# Mutating a minibinder against shikimate kinase

The target is shikimate kinase.

Target sequence: MDLVVVNFMEDNQAGVSRLISEFLHRPVTDLNQEIVNLSGQTMDELTMSRGEENLRQIEHDVFGAKLAERNVVLTAPSHVLTRYENLKMLQETGAFVVVLKDQKNADKTFEAMLEQNFGHDRMIDAAELSTKEAARRVAACWSTQKAA

Starting minibinder: SRMLRILLKGIKKGSDILEEKLDEAKKTGIIDKDFIKEAKNLVNHIAALVKEFESIGLEPTEEFKRLKKRFKKLEKEYEKYKKIYEKYEKISQ

Co-folded model of the target and the binder:
């Protein structure tokens, strides 16, 4: 069963991925880093060379490819799920989804919609957590559900 | 600004898919449980993106106003099919 972490926190994407990998003793793929690795370009370089529309399509294609793999741990920025096709793929794969919420900014209607889809027990309020504590909570959430 | 562009793209793309599904239902006359469930999921998704755009507190662009108006029209069309389905389901019980 895949573990997918949807991260609303802008500042800790790579850090949270590394720490989740350490806590779970499993390799973690960060979606943006995977795109960079496959293309050989930074996200900014890809935006300039391919345009935003093509980048969103690459994002969709790489997200889908990672979801098709078994026993993957994947971290992704929340904006990936603003594309309905990505949300639908995630729901249909039966992955274990954990959401790192950010309560610092305005109305979090999109976070609430994800809570409706995945359940309250999959939501971690990370706004006042360190990167390490957020990663620890993700690992704990996964371990608790696996034991049941 | 980049998040706002991503939200606008999501609203537009979701509305394109919703419109396609509504057009298919109009052509075939098939308004079943699967159609209603998928259309509802799309409506809820697009509505959440619209509200997220508004919650960021910036002056709405003309593009956003146009996309919101288009979505509201599609949402009303969905509601008509939902009412038809509910009436048919009640009669079938």
């Amino acid at each position: 069963m895949d573990l997918v972490v949807v991260n609303f926190m802008e500042d800790n994407q790579a850090g949270v991925s590394r720490l989740i990998s350490e806590f779970l003793h499993r390799p973690v793929t960060d979606l943006n880093q995977e795109i960079v690795n496959l293309s050989g370009q930074t996200m900014d370089e890809l935006t300039m060379s391919r345009g935003e529309e093509n980048l969103r399509q690459i994002e969709h294609d790489v997200f889908g490819a990672k979801l098709a793999e078994r026993n993957v741990v994947l971290t992704a920025p929340s904006h990936v799920l603003t594309r309905y096709e990505n949300l639908k793929m995630l729901q249909e794969t039966g992955a274990f989804v954990v959401v790192l919420k950010d309560q610092k900014n305005a109305d979090k209607t999109f976070e609430a919609m994800l809570e409706q889809n995945f359940g309250h027990d999959r939501m971690i309020d990370a706004a006042e957590l360190s990167t390490k504590e957020a990663a620890r909570r993700v690992a704990a959430c996964w371990s608790t559900q696996k034991a049941a | 600004s980049r998040m706002l562009r991503i939200l606008l793209k999501g609203i537009k793309k979701g509305s394109d898919i919703l419109e396609e599904k509504l057009d298919e239902a109009k052509k075939t006359g098939i308004i079943d449980k699967d159609f209603i469930k998928e259309a509802k999921n799309l409506v809820n998704h697009i509505a959440a993106l619209v509200k997220e755009f508004e919650s960021i507190g910036l002056e709405p662009t003309e593009e956003f106003k146009r996309l919101k108006k288009r979505f509201k029209k599609l949402e009303k069309e969905y509601e008509k099919y939902k009412k038809i389905y509910e009436k048919y389901e009640k009669i079938s019980q």

All structures and binding effects described here, however plausible, were computed rather than measured.

Mutant 1. Changing E to L at position 38, in the binder's second helix, ranked far lower than the starting design. E38 had packed against the target's Y84, hydrogen-bonded to it and formed a salt bridge with the target's K88. Leucine can make neither polar interaction, which probably explains why the mutant could not be placed reliably on the target.

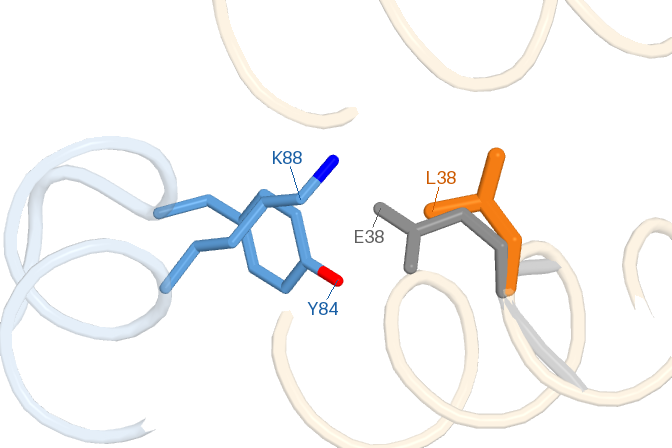
E to L at position 38, overlaid on the earlier pose near Y84 and K88, with the old side chain gray, the new one orange and target residues blue. Each close-up shows one of several predicted models, with close polar atoms joined by dashes; the discussion ignores those that don't recur across predictions.

Mutant 2. I to R at position 6, together with E to Q at position 38, came out far behind the starting design in the prediction. Again the binding geometry was uncertain. I6, in the first helix, had rested on the target's H79 and T82, where a long, charged arginine may fit poorly. Glutamine can hydrogen-bond but lacks the charge to pair with the target's K88. Either mutation could have been responsible.

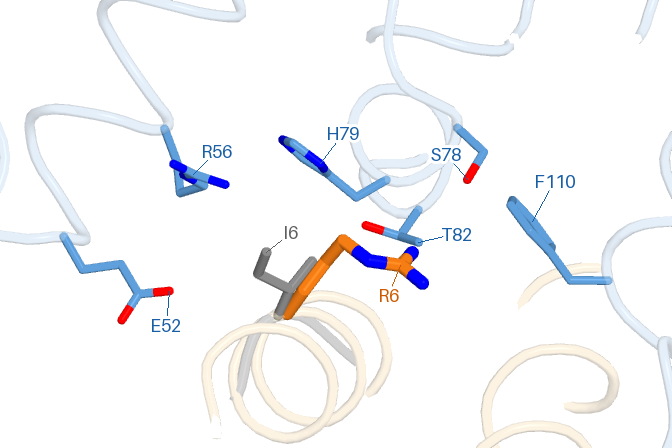
I to R at position 6, overlaid on the earlier pose near the target's R56, H79 and T82.

Mutant 3. With K to A at position 51, in the second helix, the predicted effect was positive. Alanine touched the target's T109 just as lysine had, and the binder's R2 gained contact with the target's E52. A methyl group seemed to be enough here, without a long, flexible side chain. This became the best design so far.

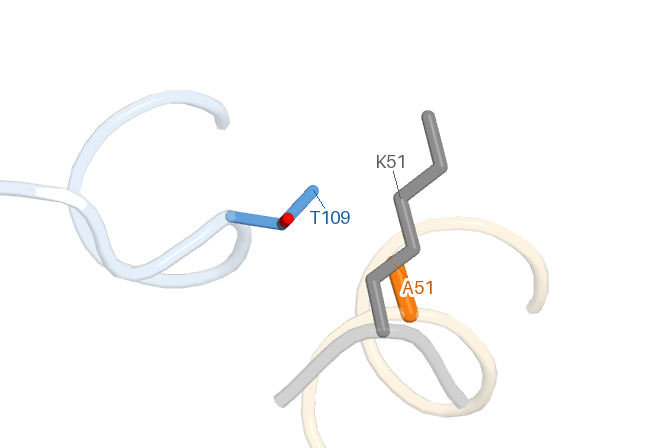
K to A at position 51, beside the target's T109.

Mutant 4. A to S at position 48 was predicted to bind worse than the best design so far. The second-helix alanine had nestled against the target's T109, F110 and M113, whereas serine kept only M113. The binder's R2 also stopped packing against the target's E52. A hydroxyl probably suited this largely nonpolar patch less well than a plain methyl.

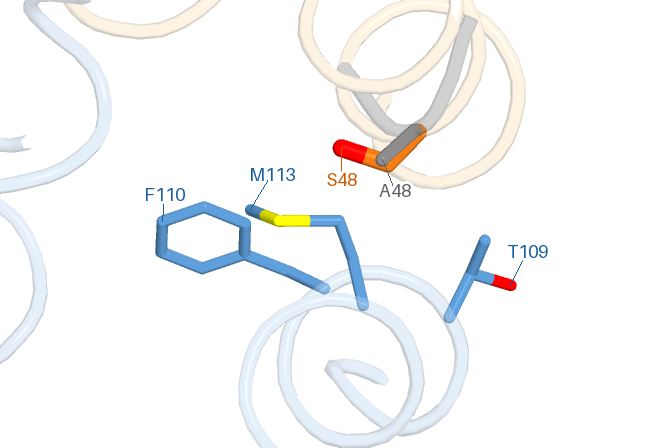
A to S at position 48, with the target's T109, F110 and M113.

Mutant 5. Pairing I to V at position 6 with L to M at position 42 ranked far lower. No dependable model of the complex emerged. I6 had lain against the target's R56, H79 and T82, and L42, in the second helix, against its Y84. Both replacements were hydrophobic, so shape may have mattered: valine is shorter than isoleucine, and methionine is more flexible than leucine. Their effects could not be separated.

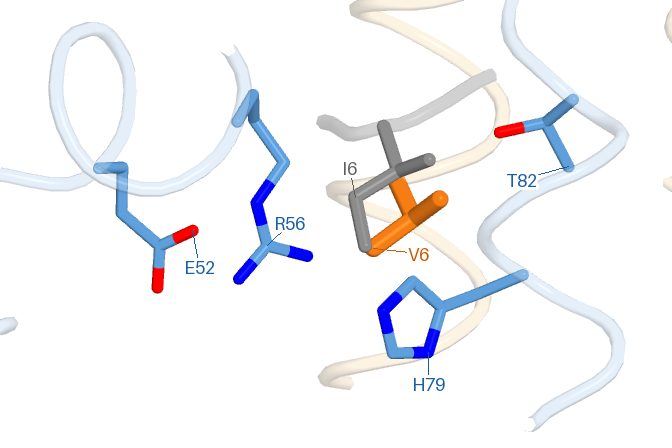
I to V at position 6, with the target's R56, H79 and T82.

Mutant 6. The predicted effect of L to I at position 49 plus I to V at position 56, both in the second helix, was negative. L49 had bridged the target's T82 and F110, but isoleucine, which branches closer to the backbone, reached only T82. The binder's I6 also lost the target's T82, and A48 lost T109, although R2 gained a salt bridge to the target's E52. Position 56 had no lasting target contact either way, making position 49 the likelier cause.

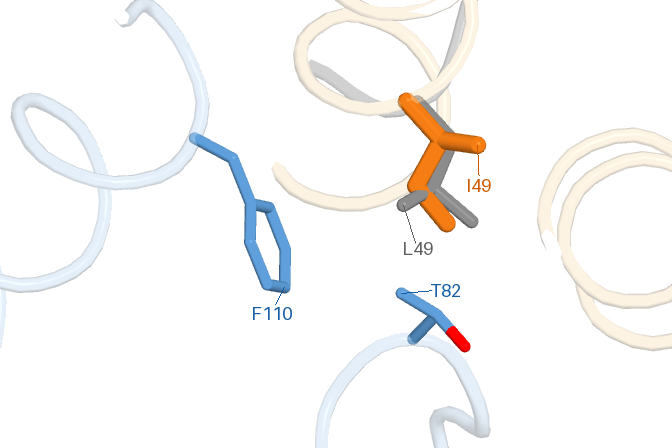
L to I at position 49, with the target's T82 and F110.

Mutant 7. I to T at position 6, combined with I to Q at position 56, came out behind in the prediction. The smaller, more polar threonine kept the target's H79 but lost R56 and T82, while position 56 still made no consistent contact. The binder's R2 and A48 lost some packing too, and a new hydrogen bond from its E52 to the target's F110 backbone apparently did not compensate. Position 6 seemed to need isoleucine's nonpolar bulk, though it was never changed alone.

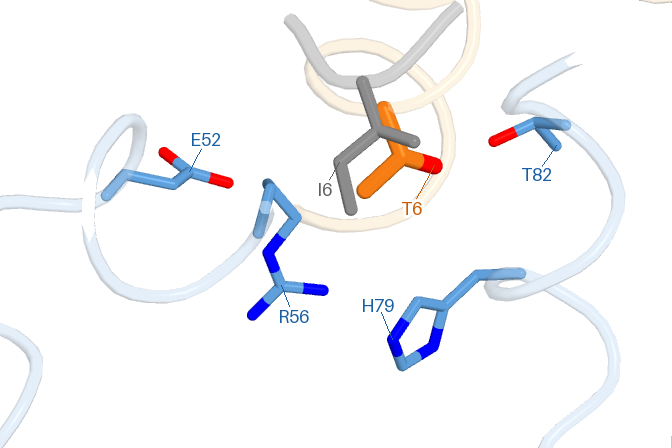
I to T at position 6, with the target's R56, H79 and T82.

Mutant 8. A design with I to L at position 17 and A to E at position 51 was predicted to bind far worse. I17, in the first helix, had packed against the target's E85, whereas leucine only grazed Y84 and E85. E51 kept the target's T109 and added a hydrogen bond to it, but brought negative charge toward the region of the target's D107. The binder's H45 also lost the target's L87, and R2 lost its packing on E52. Looser packing, unfavorable charge or both may have contributed.

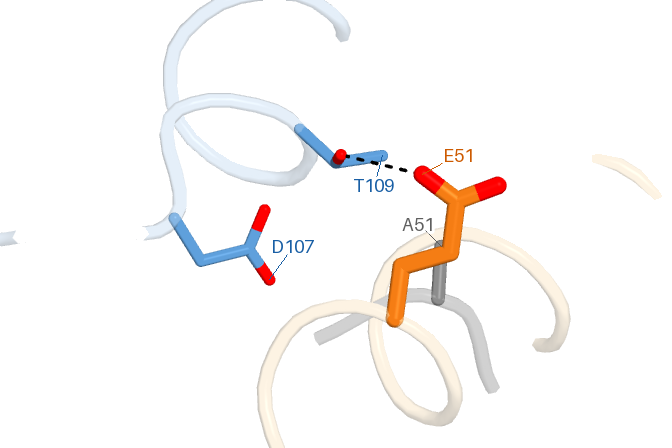
A to E at position 51, with the target's D107 and T109.

Mutant 9. R to K at position 2, at the start of the first helix, ranked lower. Arginine had packed against the target's E52, despite the like charge of the target's R56 nearby. Lysine held no stable contact, and the binder's A48 slipped off the target's T109. Positive charge alone seemed insufficient, perhaps because arginine's reach and flat tip mattered.

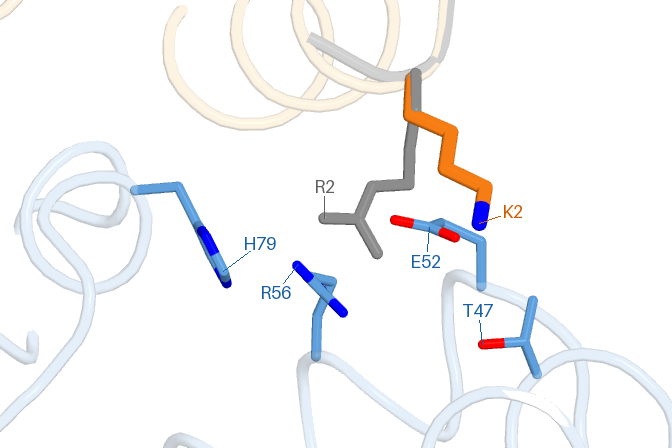
R to K at position 2, with the target's E52, R56 and H79.

Mutant 10. K to D at position 13 and H to F at position 45 together came out ahead in the prediction. H45, in the second helix, had hydrogen-bonded to the backbone of the target's L81 and T82 while packing against T82, Y84 and L87. Phenylalanine gave up those bonds, kept the packing and extended it to the target's loop residue R83. The binder's I17 also gained the target's Y84, and R2 formed a salt bridge with the target's E52. Position 13, in the first helix, had no persistent contact before or after. The more hydrophobic ring was therefore the likelier cause, though the charge reversal may have helped. Both mutations were carried forward in the new best design so far.

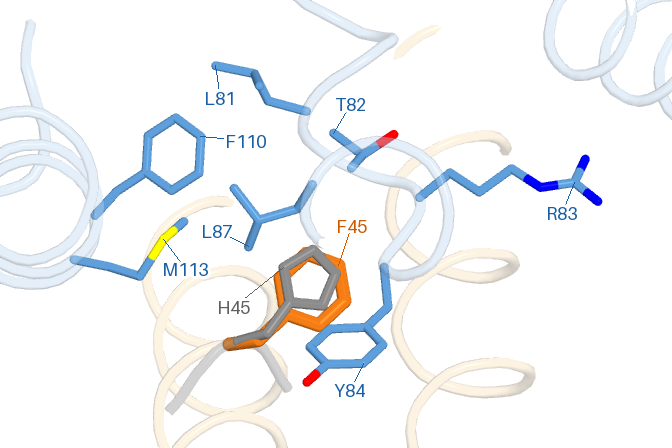
H to F at position 45, with the target's L81, T82, R83, Y84 and L87.

Mutant 11. For E to N at position 52, in the binder's second helix, the predicted effect was negative. The glutamate had packed against the target's F110 while sitting near the like-charged D107 in a target loop. Asparagine removed that repulsion, touched D107 and made a backbone hydrogen bond with it, but lost F110. Contact with the ring may have been worth more than those gains.

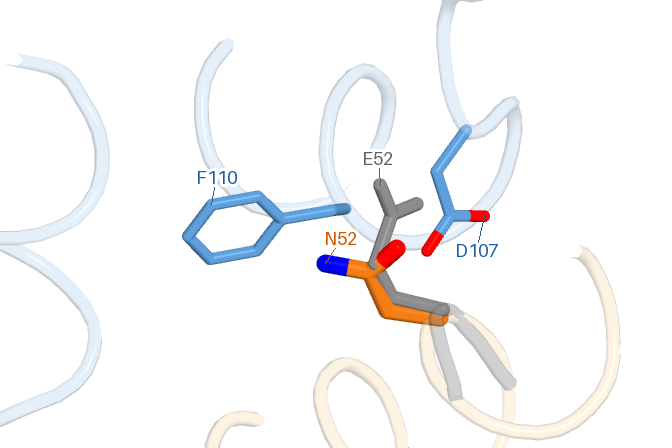
E to N at position 52, with the target's D107 and F110.

Mutant 12. E to D at position 52 ranked about level with the best design so far. Aspartate stayed near the target's D107 and no longer packed against F110. Instead it leaned on T109 and hydrogen-bonded to that residue and to the backbone of T109 and F110, while the binder's F45 picked up F110. These gains plausibly balanced the loss, but the mutation was not kept.

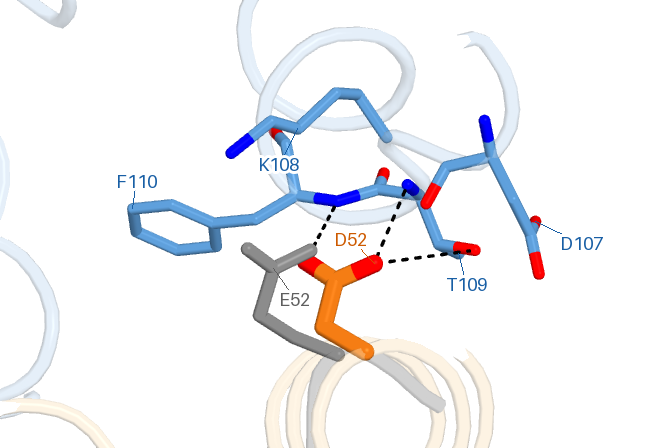
E to D at position 52, with the target's D107, T109 and F110.

Mutant 13. A to L at position 51 with E to G at position 52 was predicted to bind worse. Although larger than alanine, leucine only brushed the target's T109. Glycine made a backbone hydrogen bond with T109 but had no side chain to offer F110, and it tends to destabilize helices. Elsewhere the binder's L7 gained the target's F110 and F45 gained M113, while I17 lost Y84. The drop could not be assigned to either mutation.

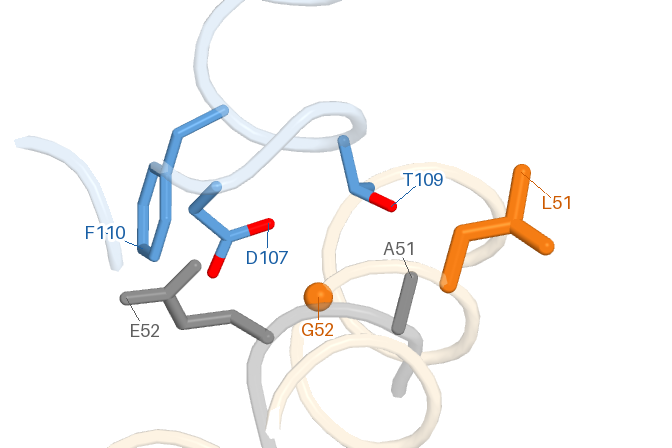
A to L at position 51 and E to G at position 52, with the target's D107, T109 and F110.

Mutant 14. L to V at position 42 and A to V at position 51 together ranked lower. The valines kept their respective contacts with the target's Y84 and T109, but the binder's E38 lost its hydrogen bond to Y84 and its salt bridge to K88. Shortening position 42, one helical turn from E38, may have disturbed those interactions, although a role for V51 could not be excluded.

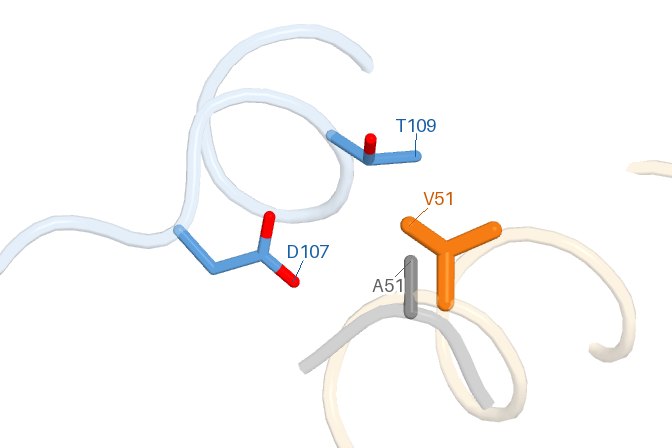
A to V at position 51, with the target's D107 and T109.

Mutant 15. With E to K at position 52, the binder came out ahead in the prediction. Lysine packed against the target's F110, as glutamate had, without placing a negative charge near D107. No salt bridge appeared, so the benefit probably came from relieving repulsion while keeping a side chain long enough to reach the ring. This mutation was kept.

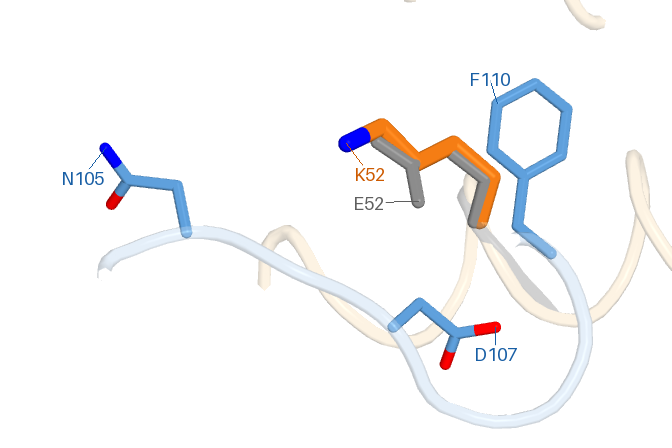
E to K at position 52, with the target's N105, D107 and F110.

Mutant 15 was the best design overall. It carried K to D at position 13, H to F at position 45, K to A at position 51 and E to K at position 52. It ranked far higher than the starting design, with a confidently predicted interface.

Final sequence: SRMLRILLKGIKDGSDILEEKLDEAKKTGIIDKDFIKEAKNLVNFIAALVAKFESIGLEPTEEFKRLKKRFKKLEKEYEKYKKIYEKYEKISQ

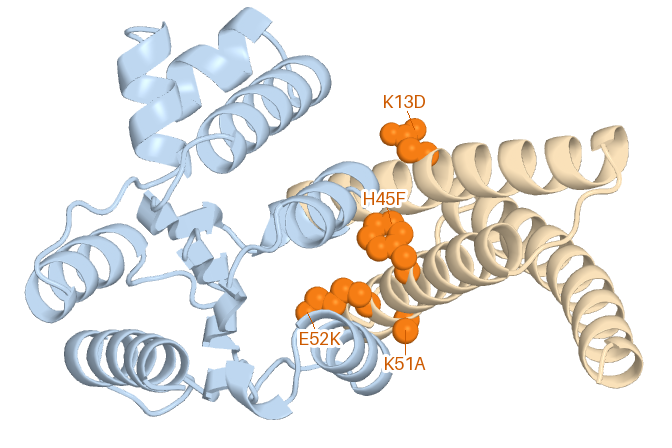
The final complex, with the target pale blue, the binder pale orange and the side chains that differ from the start as orange spheres.

For this target, the predictions favored a second helix with well-fitted nonpolar side chains: L42 against the target's Y84, F45 across T82, R83, Y84 and L87, A48 against F110 and M113, and L49 between T82 and F110. On one side of these, they favored the acidic E38 to engage the target's Y84 and K88. On the other, they favored the small A51 beside the target's T109 and the long, positive K52 against F110. In the first helix they favored R2 at the target's E52, I6 on H79 and T82, and I17 near Y84. The binder's K9 also paired with the target's E53, but was never varied.

The predictions argued against a hydrophobic residue at binder position 38, a hydroxyl at 48, lysine at 2 and lysine's bulk at 51. At 52, they disfavored giving up the F110 packing without enough in return. Even conservative swaps at 6, 17, 42 and 49 appeared only in lower-ranking mutants, though always alongside another mutation, so the evidence for those exact side chains was less direct.